# Shaping a minibinder against a YcfA family protein

The target is a YcfA family protein from Ferroplasmaceae: MIFLTTIKTKKVEKGLNAKGFKLDVKHDHKIFRFYIGEEKTRVYTKISHGEVEIGDRLIGLMARELGINKEQFIKLIDCGLSYSEYIKILIDDNVFKQ

The starting binder has 67 residues: QQQLQLQGMIQLASGRRLPYYYSNDGRLYIAYPVRRRRRRYRLLVLDADNGSARAEEVEAEEEEQQQ

This is the structural model for those sequences.
């Protein structure tokens, strides 16, 4: 199923935080970085301050930065993709090698 | 009895690497170091089928040398 709608930024924040991402607010942007336990990974995405909703184009960009497609991104924010399932995807796609 | 076979390494942002293992029951295990003790590791047990994770403490020095 293809979602061609917007997602509230607060929903994205909550979903990513539930899946092992930590928010780091910078001067120019917000960074959501993936952690395995207490260890930082190289996987992160960012958005500009002031974004209240995230549209289809930004959803695609954020998904690519997180090493997944748009459908997987929506599932990651919701209940459809677990923390462990996400890690397995990144391992299988060799996202951690670089 | 469960046996863990090293499957590969996860490279962290710091450049450090975490070994990961699959058990014969399909669970993903990642050895996650506890920074309080450099010789002590905490094994983060991830059950990819259930989407749950728990930590187990493992002493890394037990595999350091066999003489």
């Amino acid at each position: 199923m293809i979602f061609l709608t917007t997602i509230k930024t607060k929903k994205v924040e909550k979903g990513l935080n539930a899946k092992g991402f930590k928010l780091d607010v910078k001067h120019d942007h917000k960074i959501f970085r993936f952690y395995i336990g207490e260890e930082k990974t190289r996987v992160y995405t960012k958005i500009s301050h002031g974004e209240v909703e995230i549209g289809d184009r930004l959803i695609g960009l954020m998904a690519r930065e997180l090493g997944i497609n748009k459908e997987q991104f929506i599932k990651l924010i919701d209940c459809g993709l677990s923390y462990s399932e996400y890690i397995k995807i990144l391992i299988d796609d060799n996202v951690f090698k670089q | 009895q469960q046996q863990l076979q090293l499957q590969g390494m996860i490279q962290l942002a710091s450049g450090r690497r975490l070994p990961y293992y699959y058990s014969n029951d399909g669970r993903l295990y990642i050895a996650y170091p506890v920074r309080r003790r450099r010789r002590r590791y905490r094994l983060l047990v991830l059950d990819a089928d259930n989407g749950s994770a728990r930590a187990e403490e493992v002493e890394a020095e037990e595999e350091e040398q066999q003489q």

The target's site combines a charged loop (I36 to R42), a helical face (Y83, S84, I87, K88, I91) and a tail carrying F96. All structures and binding effects here are computed predictions, not experimental findings. Swaps always name binder residues.

## Trial 1: L12I/L46I

L12, on strand 1, rests against target E39; L46, on strand 4, covers target Y83, S84 and I87. Upon these swaps, the complex is predicted to form about as readily, so the start remains the running best. I12 keeps its contact, while I46 loses Y83. Both positions seem to tolerate different branching.

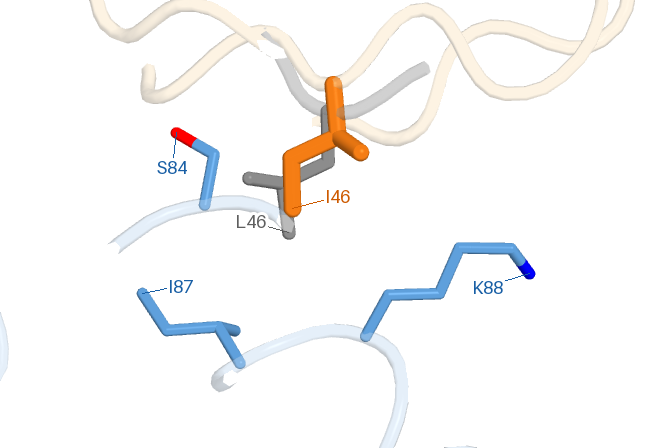
L46I by target S84, I87 and K88, the old binder laid onto the new pose, with the old side chain gray, the new orange and target residues blue. In every panel, a dashed line is a polar contact in that particular model; the text counts only contacts that most of the models share.

## Trial 2: I10V/L12K/S52N

I10, on strand 1, sits among target I36, I91 and F96. L12 meets target E39, and S52 grazes target S84. After these swaps, the binder is expected to hold on more loosely than the running best, and they are dropped. Its placement is uncertain, but valine may underfill the hydrophobic patch.

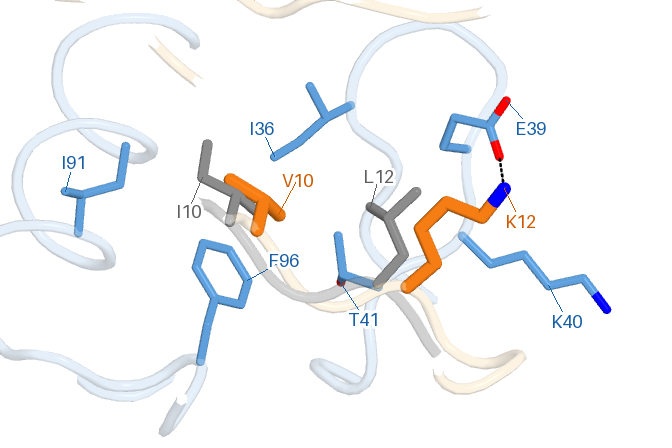
I10V/L12K near target I36, E39, I91 and F96.

## Trial 3: Y20F/Y32K

Y20, on strand 2, leans on target I91. Y32, on strand 3, lies against target E38 and E39 and hydrogen-bonds to the E38 backbone. The swaps may leave predicted binding equally potent, and are not kept. F20 still meets I91, suggesting the hydroxyl is dispensable. K32 forms a salt bridge with E39, perhaps offsetting the lost tyrosine contacts.

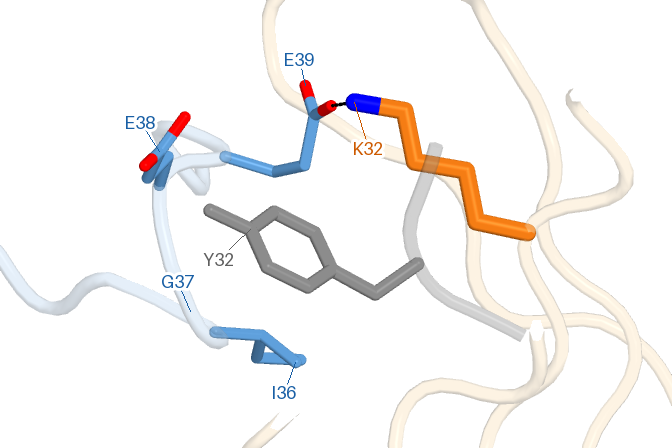
Y32K beside target I36, G37, E38 and E39.

## Trial 4: Y20K/D47E/A48V

Y20 touches target I91, D47 skims target S84, and loop residue A48 just reaches target S82, S84, E85 and K88. The combination is computed to be unfavorable for binding and is discarded. No reliable structure emerges, though lysine may be a poor partner for hydrophobic I91.

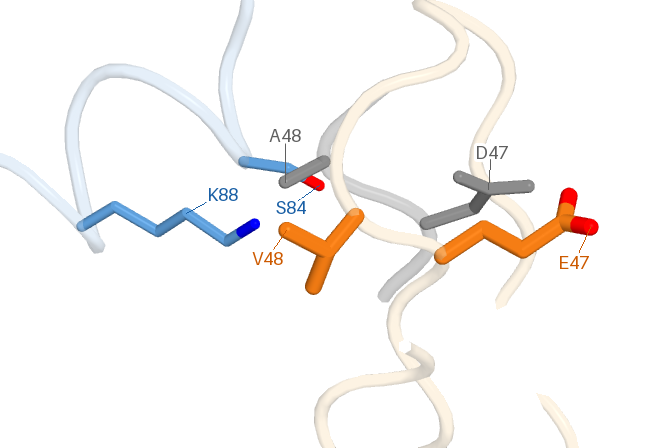
D47E/A48V near target S84 and K88, with the variant laid onto the earlier design's pose.

## Trial 5: Q2P/A48L

Q2 has no lasting target contact, while A48 only brushes the region around target S84 and K88. Against the running best, this pair likely wins on predicted binding, and it is carried forward. L48 settles against S84 and K88, and binder S52 gains a backbone hydrogen bond to S84, while binder L28 leaves K88. Leucine's longer reach plausibly helps, although its effect cannot be separated from the proline's.

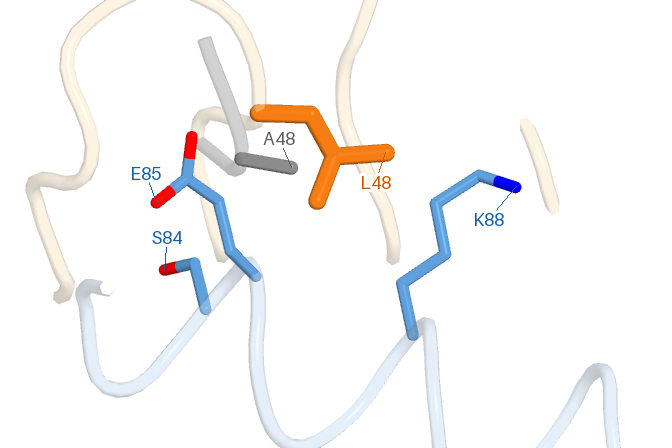
A48L beside target S84, E85 and K88.

## Trial 6: D47K

This swap reverses a charge on strand 4, where D47 hardly reaches target S84. After D47K, the modelled binder holds on more loosely than the running best, so aspartate stays. K47 makes a backbone hydrogen bond to S84, but binder S52 loses its own, and binder Y22 leaves target K88. The new bond apparently fails to repay those losses.

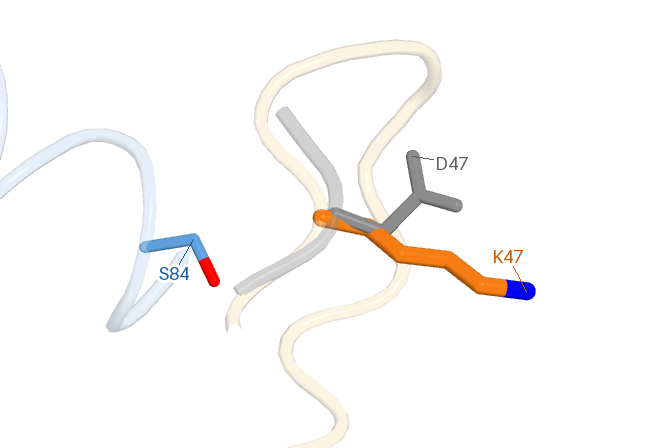
D47K next to target S84.

## Trial 7: L12M/Y32R/G51Q

L12 touches target E39, Y32 meets target G37 and E39, and G51 grazes target S82 and S84. The swaps may render the binder about as potent as the running best in predicted binding, and are set aside. M12 adds target T41, R32 forms a salt bridge with E39, and Q51 hydrogen-bonds to target E85. Some hydrophobic contacts with target I36, Y83 and I91 disappear, possibly cancelling the gains.

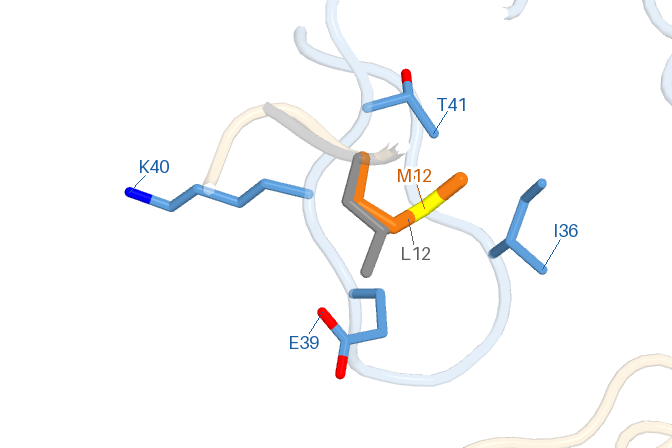
L12M near target I36, E39, K40 and T41.

## Trial 8: I10W/L12W

Bulky rings replace I10, which meets target I36, I91 and F96, and L12, which meets target E39. The pair is predicted to be strongly unfavorable for binding and is rejected. The binder cannot be placed with confidence. Tryptophan may crowd a patch that isoleucine fits, but either swap could be responsible.

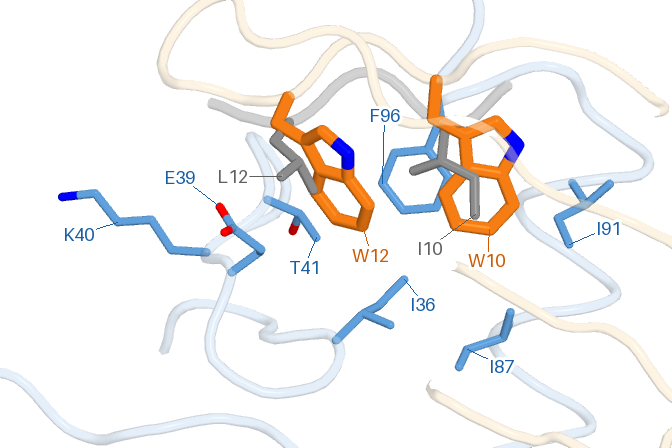
I10W/L12W among target I36, E39, I87, I91 and F96.

## Trial 9: I30Y/L48F

I30, on strand 3, spans target I36 and I87, while L48 rests on target S84 and K88. Against the running best, the pair likely loses heavily on predicted binding, and neither swap is kept. The new contacts are uncertain; rigid aromatic rings may fit poorly where smaller aliphatic chains sat.

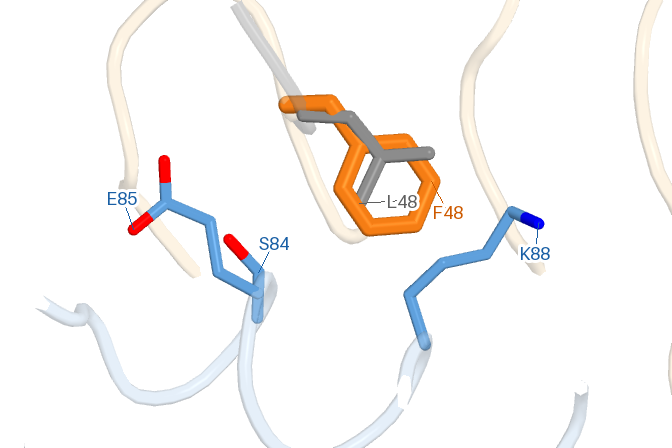
L48F by target S84, E85 and K88.

## Trial 10: A13H/Y20I/L44M

Loop residue A13 nestles against target K40, T41 and R42, sharing a backbone hydrogen bond with K40. Y20 touches target I91, and L44 touches target Y83. Upon these swaps, the complex is expected to form less readily, so the running best stands. Crowding at position 13 and loss of the ring at 20 are possible causes, with no dependable structure to distinguish them.

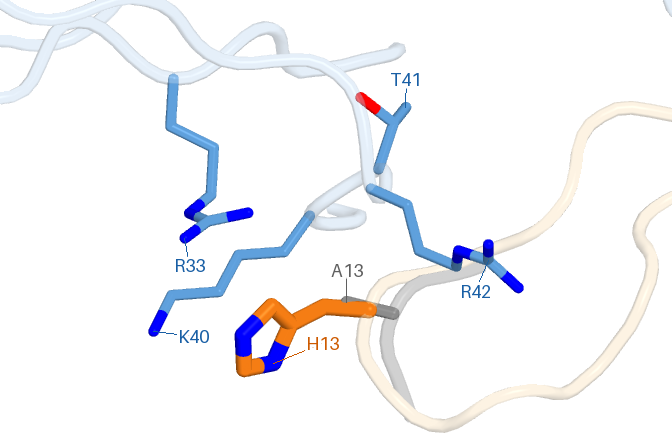
A13H near target R33, K40, T41 and R42.

## Trial 11: I30K/Y32Q/R42F

I30 contacts target I36 and I87, Y32 lies along target G37 and E39, and binder R42 forms a salt bridge with target E38. After the swaps, the binder is predicted to hold on far more loosely, and they are dropped. Its position is unresolved, but putting charge against hydrophobic residues and removing a salt bridge could both be costly.

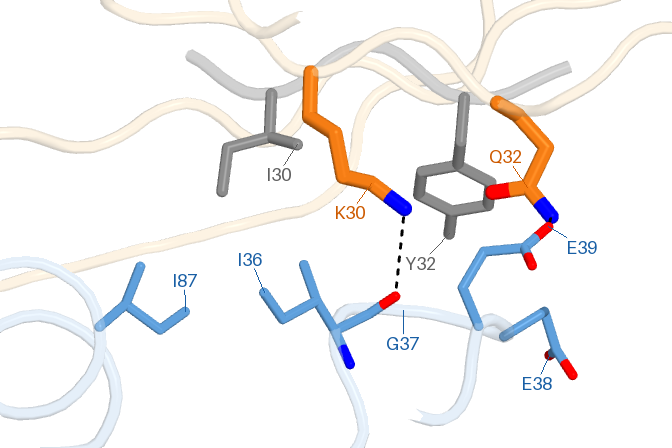
I30K/Y32Q beside target I36, G37, E38, E39 and I87.

## Trial 12: L18I

L18, on strand 2, rests against target E39. L18I may render the binder far more potent in predicted binding, and it joins the running best. I18 itself makes no steady target contact. Binder Y32 regains its hydrogen bond to the target E38 backbone, and binder L44 shifts from target Y83 to I36. Isoleucine's branching suits strands, so it may act indirectly by settling the sheet that presents these residues.

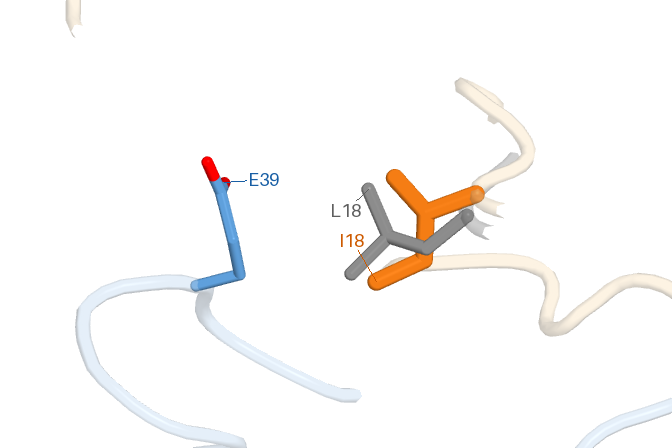
L18I near target E39.

## Trial 13: Q11V/S52A/A55D

Q11 skims target R42, F96 and K97. On strand 5, S52 makes a backbone hydrogen bond to target S84, and A55 has no regular partner. The set is computed to be unfavorable for binding and is left behind. V11 pairs backbones with F96 and touches target Q98, and A52 keeps its bond, but binder I10 loses target I91. That loss may matter, as may bringing D55 near target G37, beside acidic E38 and E39.

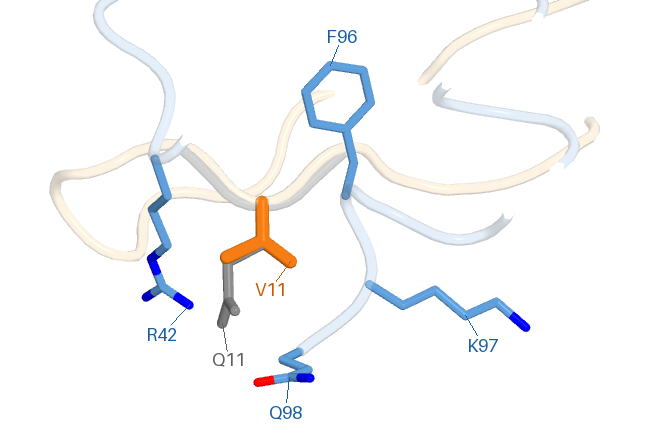
Q11V among target R42, F96, K97 and Q98.

## Trial 14: Q5H/Y22L/E63L

Y22, on strand 2, leans on target K88; Q5 on strand 1 and E63 in the binder's helix lack steady target contacts. Against the running best, these swaps likely win on modelled binding, and all are kept. None of the new residues consistently touches the target, although binder Y32 now lies against target E38. The benefit may be indirect and cannot be assigned to one swap.

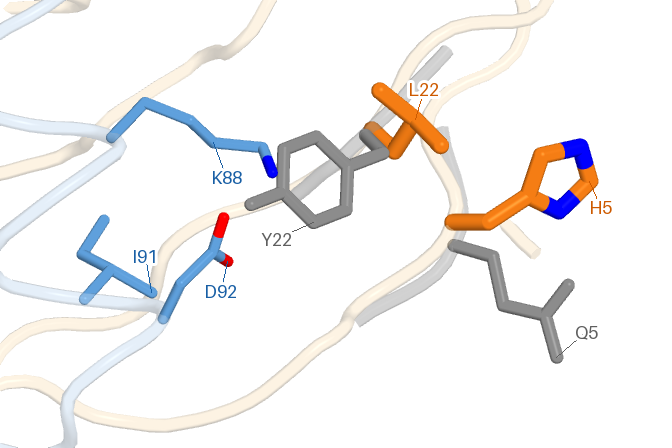
Q5H/Y22L with target K88, I91 and D92.

## Trial 15: A13L/R17Q/L46Y

A13 touches target K40 and T41, R17 grazes target Q98, and L46 covers target Y83, S84 and I87. Upon these swaps, the complex is predicted to form far less readily, and they are discarded. L13 keeps the backbone bond to K40 and adds target R33 and R42, while Y46 hydrogen-bonds to Y83 but loses I87. Binder Y32 and R42 both let go of target E38. The larger side chains may push the sheet out of position.

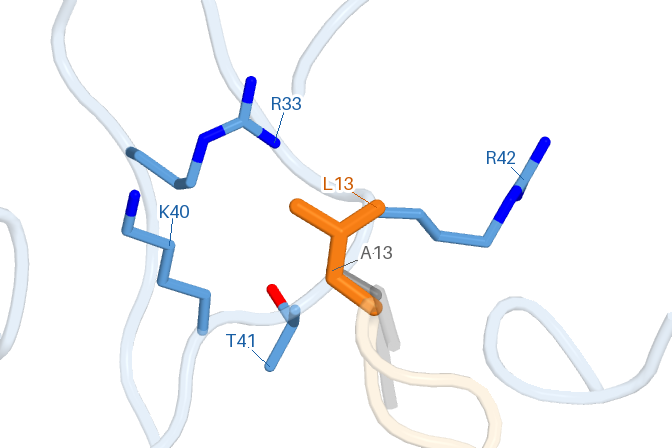
A13L beside target R33, K40, T41 and R42.

## Trial 16: S23A/N24D/E59S

S23 on strand 2, N24 in the following loop and E59 on strand 5 make no sustained target contact. After these swaps, the binder is expected to hold on more tightly than the running best, and they are carried forward. The replacements also stay off the interface, so contacts do not explain the gain.

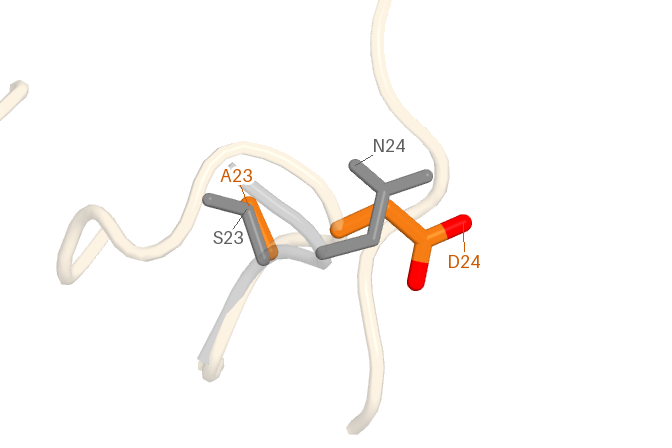
S23A/N24D, with no target residue close enough to be drawn.

## What this target wants

The overall best carries Q2P/Q5H/L18I/Y22L/S23A/N24D/A48L/E59S/E63L and is predicted to bind far better than the start: QPQLHLQGMIQLASGRRIPYYLADDGRLYIAYPVRRRRRRYRLLVLDLDNGSARAEEVSAEELEQQQ

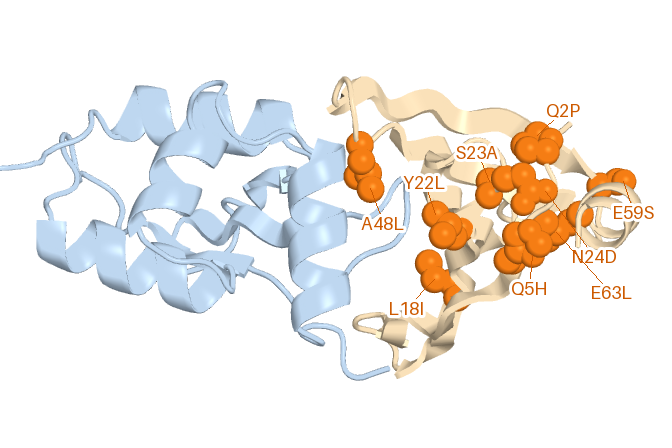
The final complex, with the target pale blue, the binder pale orange and side chains that differ from the start as orange spheres.

The predictions favor medium-sized aliphatic side chains across the hydrophobic patch and helix: binder I10 against target I36, I91 and F96; I30 and L44 against target I36; L46 against target Y83, S84 and I87; and L48 against target S84 and K88. At binder position 20, either tyrosine or phenylalanine appears to suit target I91.

Along the charged loop, they favor keeping small A13 bonded to the target K40 backbone, and binder Y32 and R42 engaged with target E38. Position 32 also tolerates a positive side chain facing target E39, and position 12 accepts leucine, isoleucine or methionine. Isoleucine is preferred to leucine at 18, and aspartate to lysine at 47, despite little direct contact.

The predictions disfavor designs with bulky rings at 10, 12, 30, 46 or 48, larger residues at 13, or lysine at 20 or 30, although each of these warnings comes from combined swaps. Extra contacts seem to offer little when they displace existing ones on the hydrophobic patch or at target E38.